Interviewer: The target is a DUF1858 domain-containing protein from Bacillota: MDQIIIASNTSVYELVNKYPQILEIMVDLGFKDIVKPGILQTMGKVMTLEKGAKMKKIAWEEIVNKFEAKGFSIV

The starting nanobody, numbered sequentially, is: QVQLQESGGGLVQPGGSLRLSCIASGRTSGLYVMGWFRQVPGKERTFVSGILGRRDITYYVNSVKGRFTISRDRAKNTVYLQMNSLKPEDTAVYYCAADDVKVMKQYWGQGTQVTVSS

The two are predicted to dock like this:
């Protein structure tokens, strides 16, 4: 089973530019503000999955599991 | 290269309903996030509702939950906002907005006036 490799310190902006489906995964994980038009072009450029997990107090394992279920391996 | 055009605004009595439409044209393949903002004269635009992704994940501010429904017809490149149980506080210019995730740009429509008055 092939998985797409992404880095935990890549900006959300860059991740979504390459893989738009990541937006839906992030909403499923509780990153609700990203549904607002404009957030990706501003906060998304400085936000990473690592930073987002710390800010929202989401377990890193939960993020990894959700991304792996959708075909992404986080390194 | 994306144009958004709203329609469906108007004058309605309290408790009434309106359905707003936002038609997207141009290079629309990257429009992954779309939504509605509203603005009262002299105040900043505020978020109302959004729709995101292939699963049409929706979000609403608390003041409109249960009264407004956002939906999308992808074949027509159109987003709708069904507004029920309208209140005078809903009076505003309603703007459609969209994020193009491929070119990382945000687009706005020109706005449509909604007036709720007896």
């Amino acid at each position: 089973m092939d998985q797409i490799i992404i880095a935990s310190n890549t900006s959300v902006y860059e991740l979504v530019n390459k893989y738009p489906q990541i937006l839906e995964i992030m909403v499923d994980l509780g990153f609700k503000d990203i549904v607002k038009p404009g957030i990706l072009q501003t906060m998304g450029k400085v936000m990473t999955l690592e930073k987002g997990a710390k800010m929202k107090k989401i377990a890193w394992e939960e993020i990894v599991n959700k991304f792996e279920a959708k075909g992404f391996s986080i390194v | 290269q994306v144009q958004l055009q709203e329609s469906g605004g108007g004058l309605v009595q309290p408790g009434g309903s309106l359905r707003l439409s936002c038609i997207a044209s141009g290079r629309t393949s990257g429009l992954y996030v779309m939504g509605w903002f509203r603005q009262v004269p002299g105040k900043e635009r505020t978020f109302v509702s959004g729709i995101l992704g292939r699963r049409d994940i929706t979000y609403y501010v608390n003041s409109v939950k249960g009264r407004f429904t956002i939906s999308r017809d992808r074949a027509k490149n159109t987003v709708y906002l069904q507004m029920n149980s309208l209140k005078p506080e809903d009076t505003a210019v309603y703007y459609c907005a969209a994020d193009d995730v491929k070119v990382m740009k945000q687009y706005w429509g020109q706005g449509t006036q909604v007036t709720v008055s007896s």

Designer: All structures and effects on binding here come from a prediction model, not from laboratory measurement.

Interviewer: What does M104T do? In the binder's CDR3, M104 rests against target Y13, N17 and L40.

Designer: Predicted binding is reduced, and the model finds no reliable pose. Threonine is probably too short and polar to cover methionine's patch.

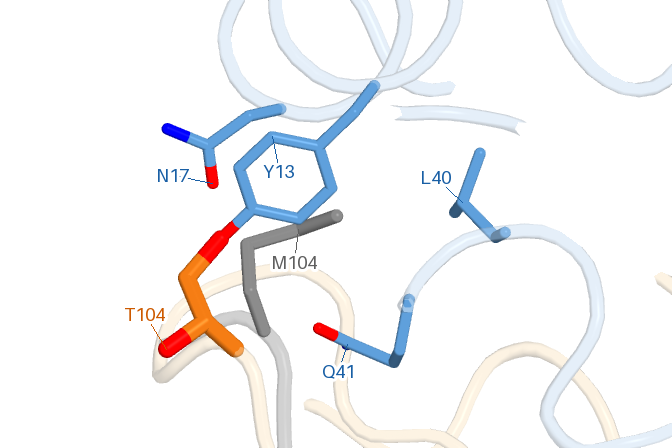
M104T beside target Y13, N17, L40 and Q41, with the old side chain gray, the new one orange and target residues blue. These views use one predicted model apiece and draw its polar contacts as dashes; the discussion ignores those that don't recur across predictions.

Interviewer: And L52Y? This CDR2 leucine nestles among target L23, E24, V27, I34 and V35.

Designer: The calculation disfavors it, leaving the binder's placement uncertain. A large, rigid ring may not fit this mostly hydrophobic site.

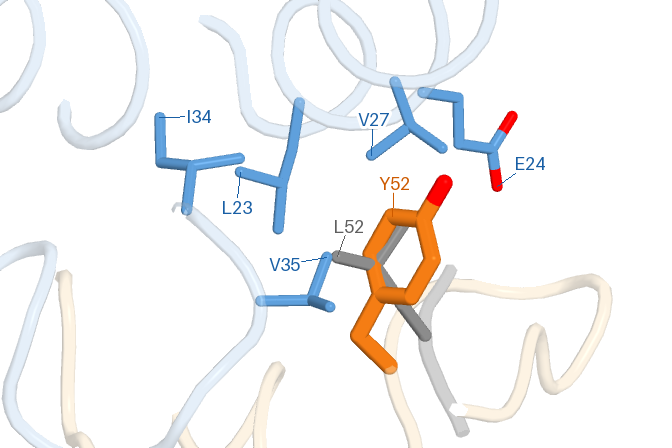
L52Y with target L23, E24, V27, I34 and V35.

Interviewer: What about R54H with V101N? R54 in CDR2 makes a backbone hydrogen bond to target E24. V101 in CDR3 makes one to target N17 and touches V16 and P20.

Designer: The pair is predicted to bind worse, without a dependable pose. Asparagine may suit that nonpolar patch poorly, but either mutation could be responsible.

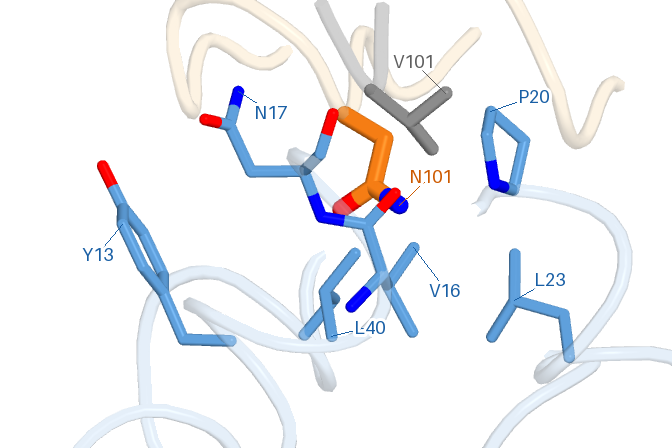
V101N, overlaid on the earlier pose, near target V16, N17 and P20.

Interviewer: Suppose L52K replaces that nestled leucine, while K102L changes a CDR3 residue whose backbone hydrogen-bonds to target N17?

Designer: That variant is a poorer predicted binder, and its docking is uncertain. Burying lysine's charge could be costly, though K102L may contribute too.

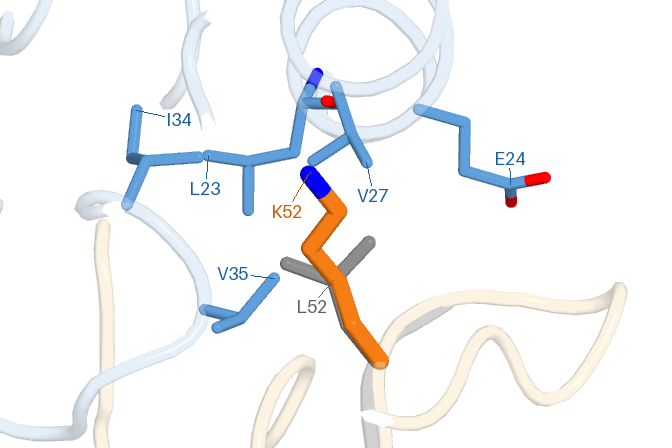
L52K, overlaid on the earlier pose, among target L23, E24, V27, I34 and V35.

Interviewer: How does I57M fare? I57, in CDR2, lies against target E24 and V27.

Designer: Predicted binding is essentially unchanged, so the reference stays. Methionine touches the same residues, suggesting either hydrophobic shape serves.

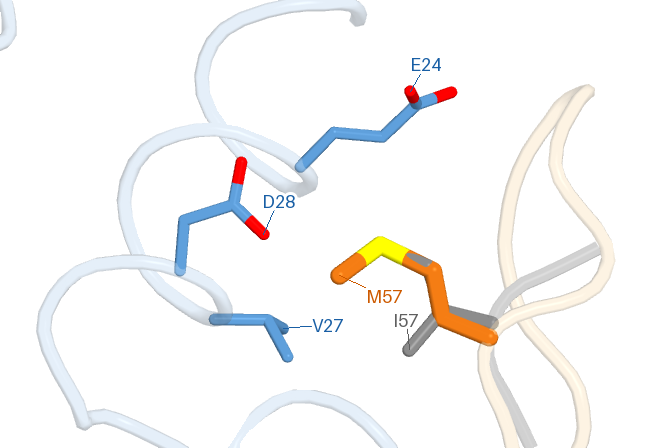
I57M with target E24, V27 and D28.

Interviewer: And M34V in CDR1, where methionine only grazes target P37?

Designer: The prediction is about the same, and the mutation is not kept. Valine also just brushes P37, so this position seems peripheral.

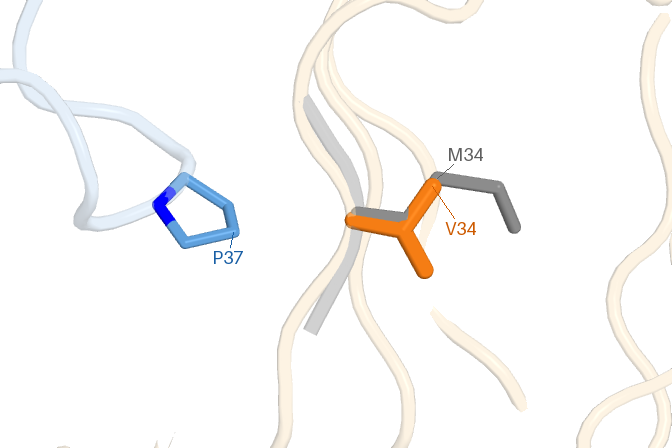
M34V with target P37.

Interviewer: What happens with A97P and D100L in CDR3? A97 contacts target P37, while D100 hardly reaches target Q41.

Designer: Together they are predicted to diminish binding, and no clear pose emerges. Proline might distort the base of CDR3, but the two effects cannot be separated.

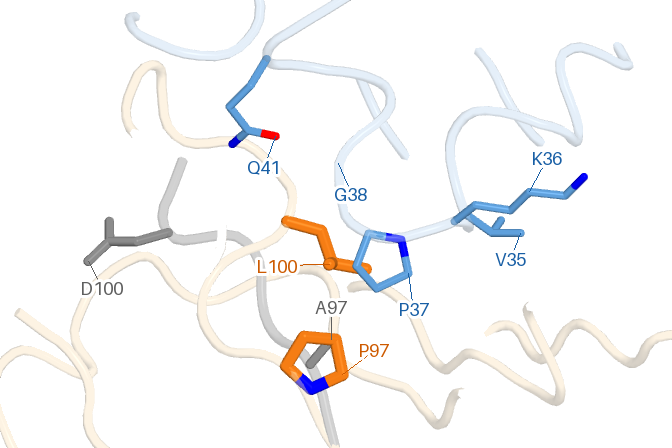
A97P and D100L, overlaid on the earlier pose, near target P37, G38 and Q41.

Interviewer: What about neighboring A98W? The alanine has only a glancing contact with target P37.

Designer: It is disfavored by the calculation, with no trustworthy placement. That faint contact explains little; tryptophan may crowd the nanobody's own loop.

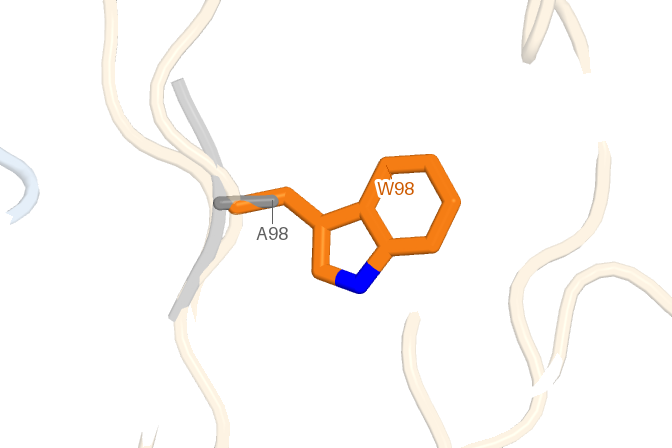
A98W, overlaid on the earlier pose, with no target residue close enough to draw.

Interviewer: And Y59H in CDR2, where tyrosine leans on target K32 and V35?

Designer: Predicted binding is improved, and this variant becomes the reference. Histidine keeps the V35 contact but loses K32. The smaller ring may sit more comfortably, although the contacts don't explain the gain.

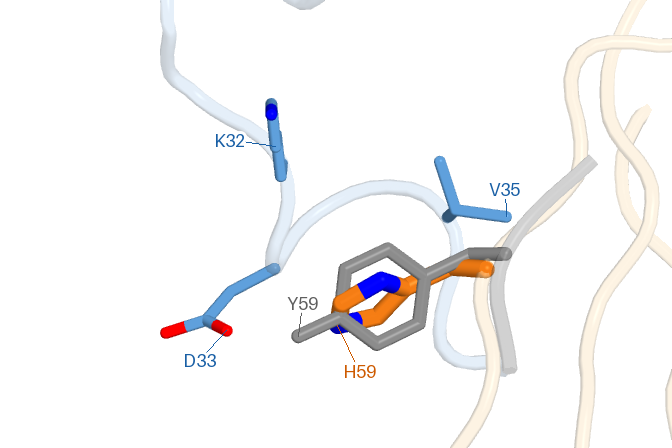
Y59H with target K32, D33 and V35.

Interviewer: What does G53W do? This CDR2 glycine just skims target E24.

Designer: It is predicted to bind worse. Tryptophan finds no lasting target contact, binder Y32 loses its P20 contact and hydrogen bond to E24, and binder L52 loses E24 too. The added bulk probably shifts how the loops sit.

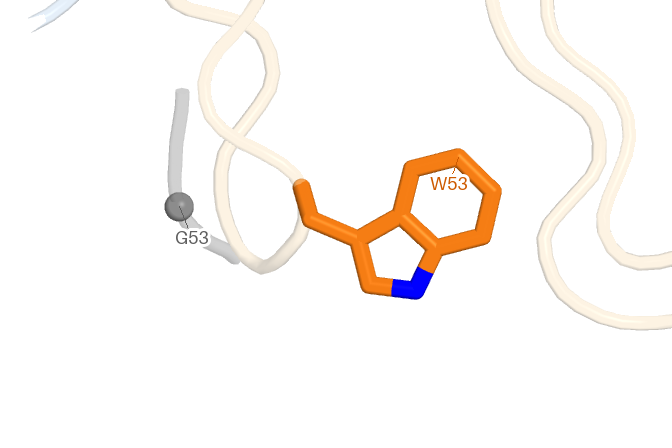
G53W, with the old binder overlaid on the new pose and no target residue close enough to draw.

Interviewer: And D99T in CDR3? The aspartate touches target P37 and hydrogen-bonds to the backbone of G38.

Designer: Predicted binding is greatly reduced, and no convincing pose remains. Aspartate's carboxylate likely anchors this target loop in a way that neutral, branched threonine cannot.

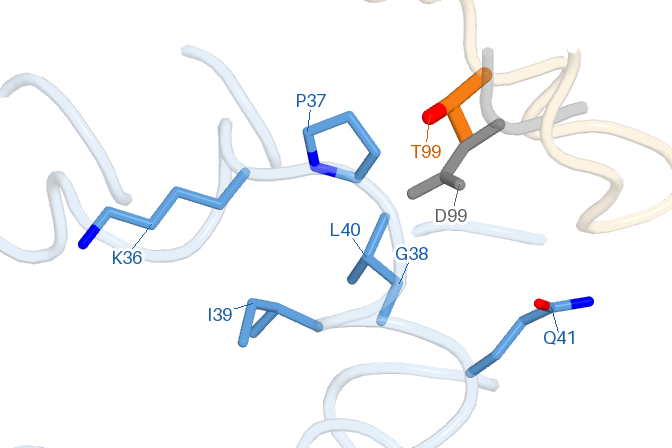
D99T beside the target stretch from K36 to Q41.

Interviewer: What if I57M, at the contact with target E24 and V27, is paired with Q106L? Q106 in CDR3 hydrogen-bonds to the backbone of target P37.

Designer: The combination is favored by the calculation, and both mutations enter the reference. M57 keeps the same partners, while L106 trades the hydrogen bond for packing against P37 and G38. Elsewhere, binder L52 gains contact with V27 and H59 with K32. At target E24, binder Y32 loses its hydrogen bond, and R55 exchanges a salt bridge for a backbone hydrogen bond. I57M alone made little difference earlier, which hints at leucine's nonpolar contact, but Q106L is never tested alone.

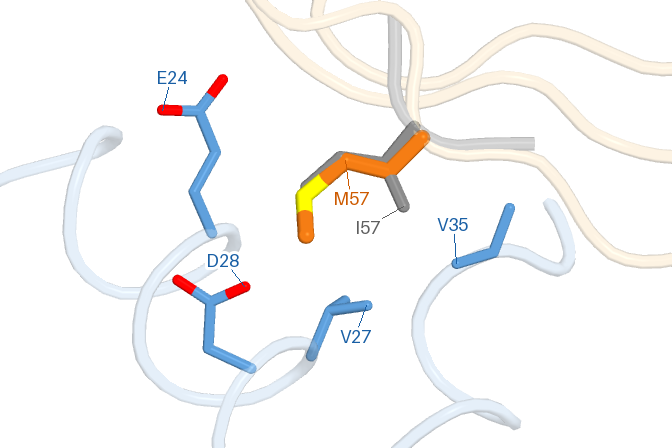
I57M with target E24, V27, D28 and V35.

Interviewer: How about V101L? Valine sits against target V16 and P20, with its backbone bonded to N17.

Designer: This is a poorer predicted binder. Leucine retains V16 and the hydrogen bond but loses P20, and binder K102 loses its own bond to N17. The longer side chain may displace CDR3.

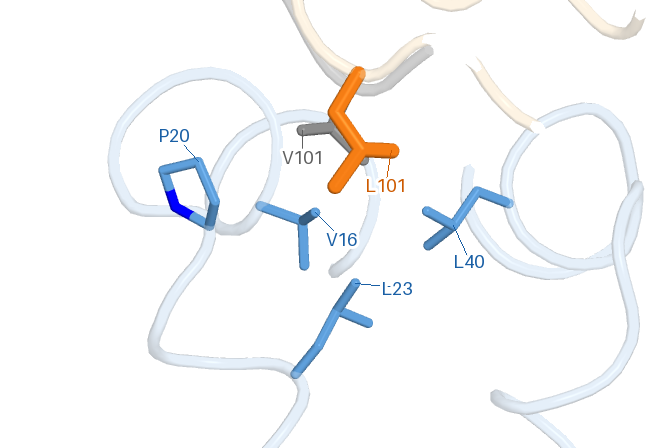
V101L with target V16, P20, L23 and L40.

Interviewer: And V33A with L52V? V33 in CDR1 touches target V35 and P37, and L52 fills the site around target L23, V27 and I34.

Designer: The variant is predicted to bind far worse, with no reliable docking. Shrinking both side chains plausibly hollows out the hydrophobic center, though neither can be blamed individually.

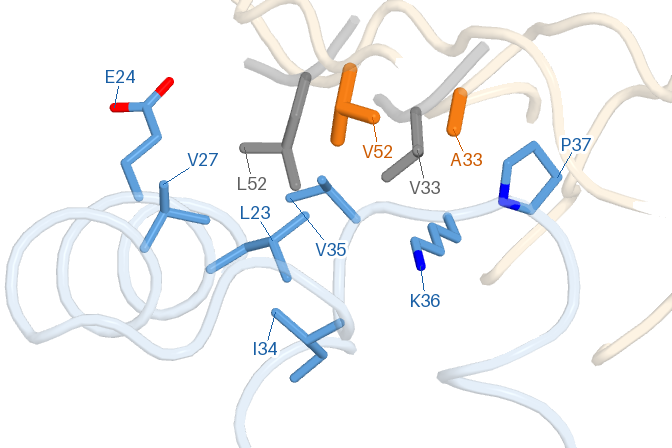
L52V and V33A with target L23, V27, I34, V35 and P37.

Interviewer: What does V33I do to that contact with target V35 and P37?

Designer: It is predicted to boost binding and joins the reference. Isoleucine keeps both contacts and reaches L23, so its extra carbon probably fills spare room. Binder F47 also gains contact with P37, and D99 adds a hydrogen bond to Q41.

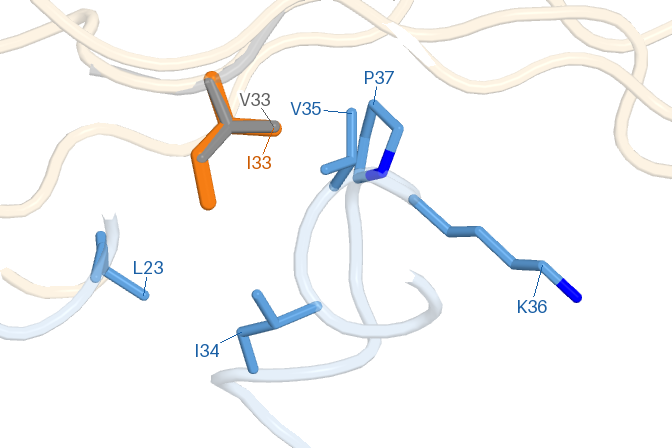
V33I with target L23, I34, V35, K36 and P37.

Interviewer: With I33 in place, how does V101L fare at target V16, N17 and P20?

Designer: Predicted binding is again reduced. Leucine keeps only V16, and both binder positions 101 and 102 lose their backbone bonds to N17. Compact valine seems to fit better in either background.

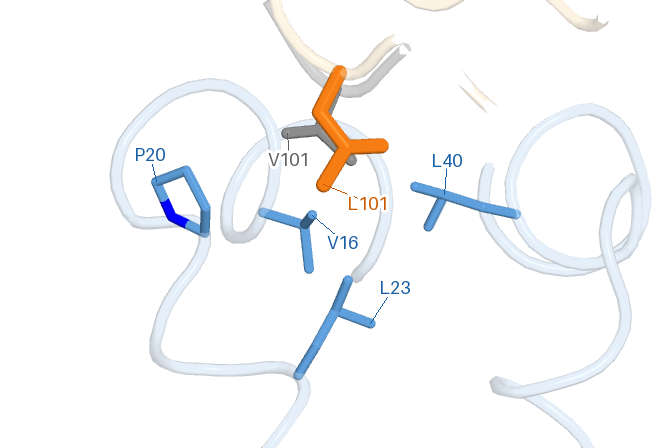
V101L in the I33 background, with target V16, P20, L23 and L40.

Interviewer: Which design comes out best overall?

Designer: The one carrying V33I, I57M, Y59H and Q106L, a far better predicted binder than the start, with a confidently modelled interface: QVQLQESGGGLVQPGGSLRLSCIASGRTSGLYIMGWFRQVPGKERTFVSGILGRRDMTHYVNSVKGRFTISRDRAKNTVYLQMNSLKPEDTAVYYCAADDVKVMKLYWGQGTQVTVSS

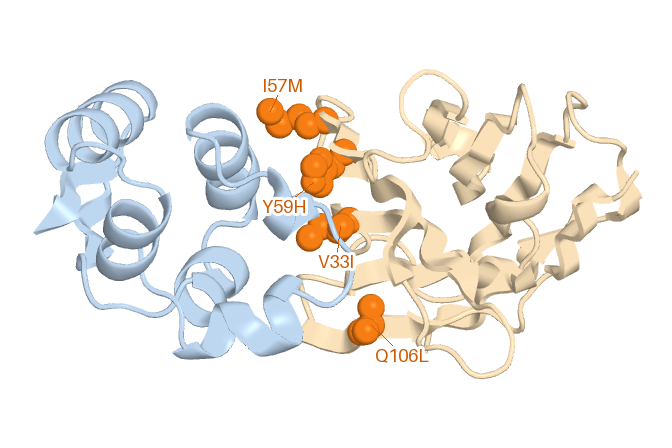
The final complex, with the target pale blue, the binder pale orange and the changed side chains as orange spheres.

Interviewer: So what does this target want from a binder?

Designer: The predictions favor closely fitted hydrophobic side chains over target L23, V27, I34, V35 and P37: isoleucine at binder position 33, leucine at 52, and methionine or isoleucine at 57. Histidine is preferred to tyrosine at 59.

Binder F37, F47, A97 and L106 surround target P37, while D99 hydrogen-bonds to G38 and Q41. Binder V101 and M104 cover the helical surface around target Y13, V16 and P20, with the backbones of 101 and 102 bonded to N17. Binder Y32, R54 and R55 supply hydrogen bonds to target E24, and R55 forms a salt bridge with D28.

The calculations disfavor tryptophan at 53 or 98, tyrosine at 52, leucine at 101, and threonine at 99 or 104. Less certainly, since these mutations come in pairs, they argue against putting a charge at 52 or shrinking 33 and 52 together.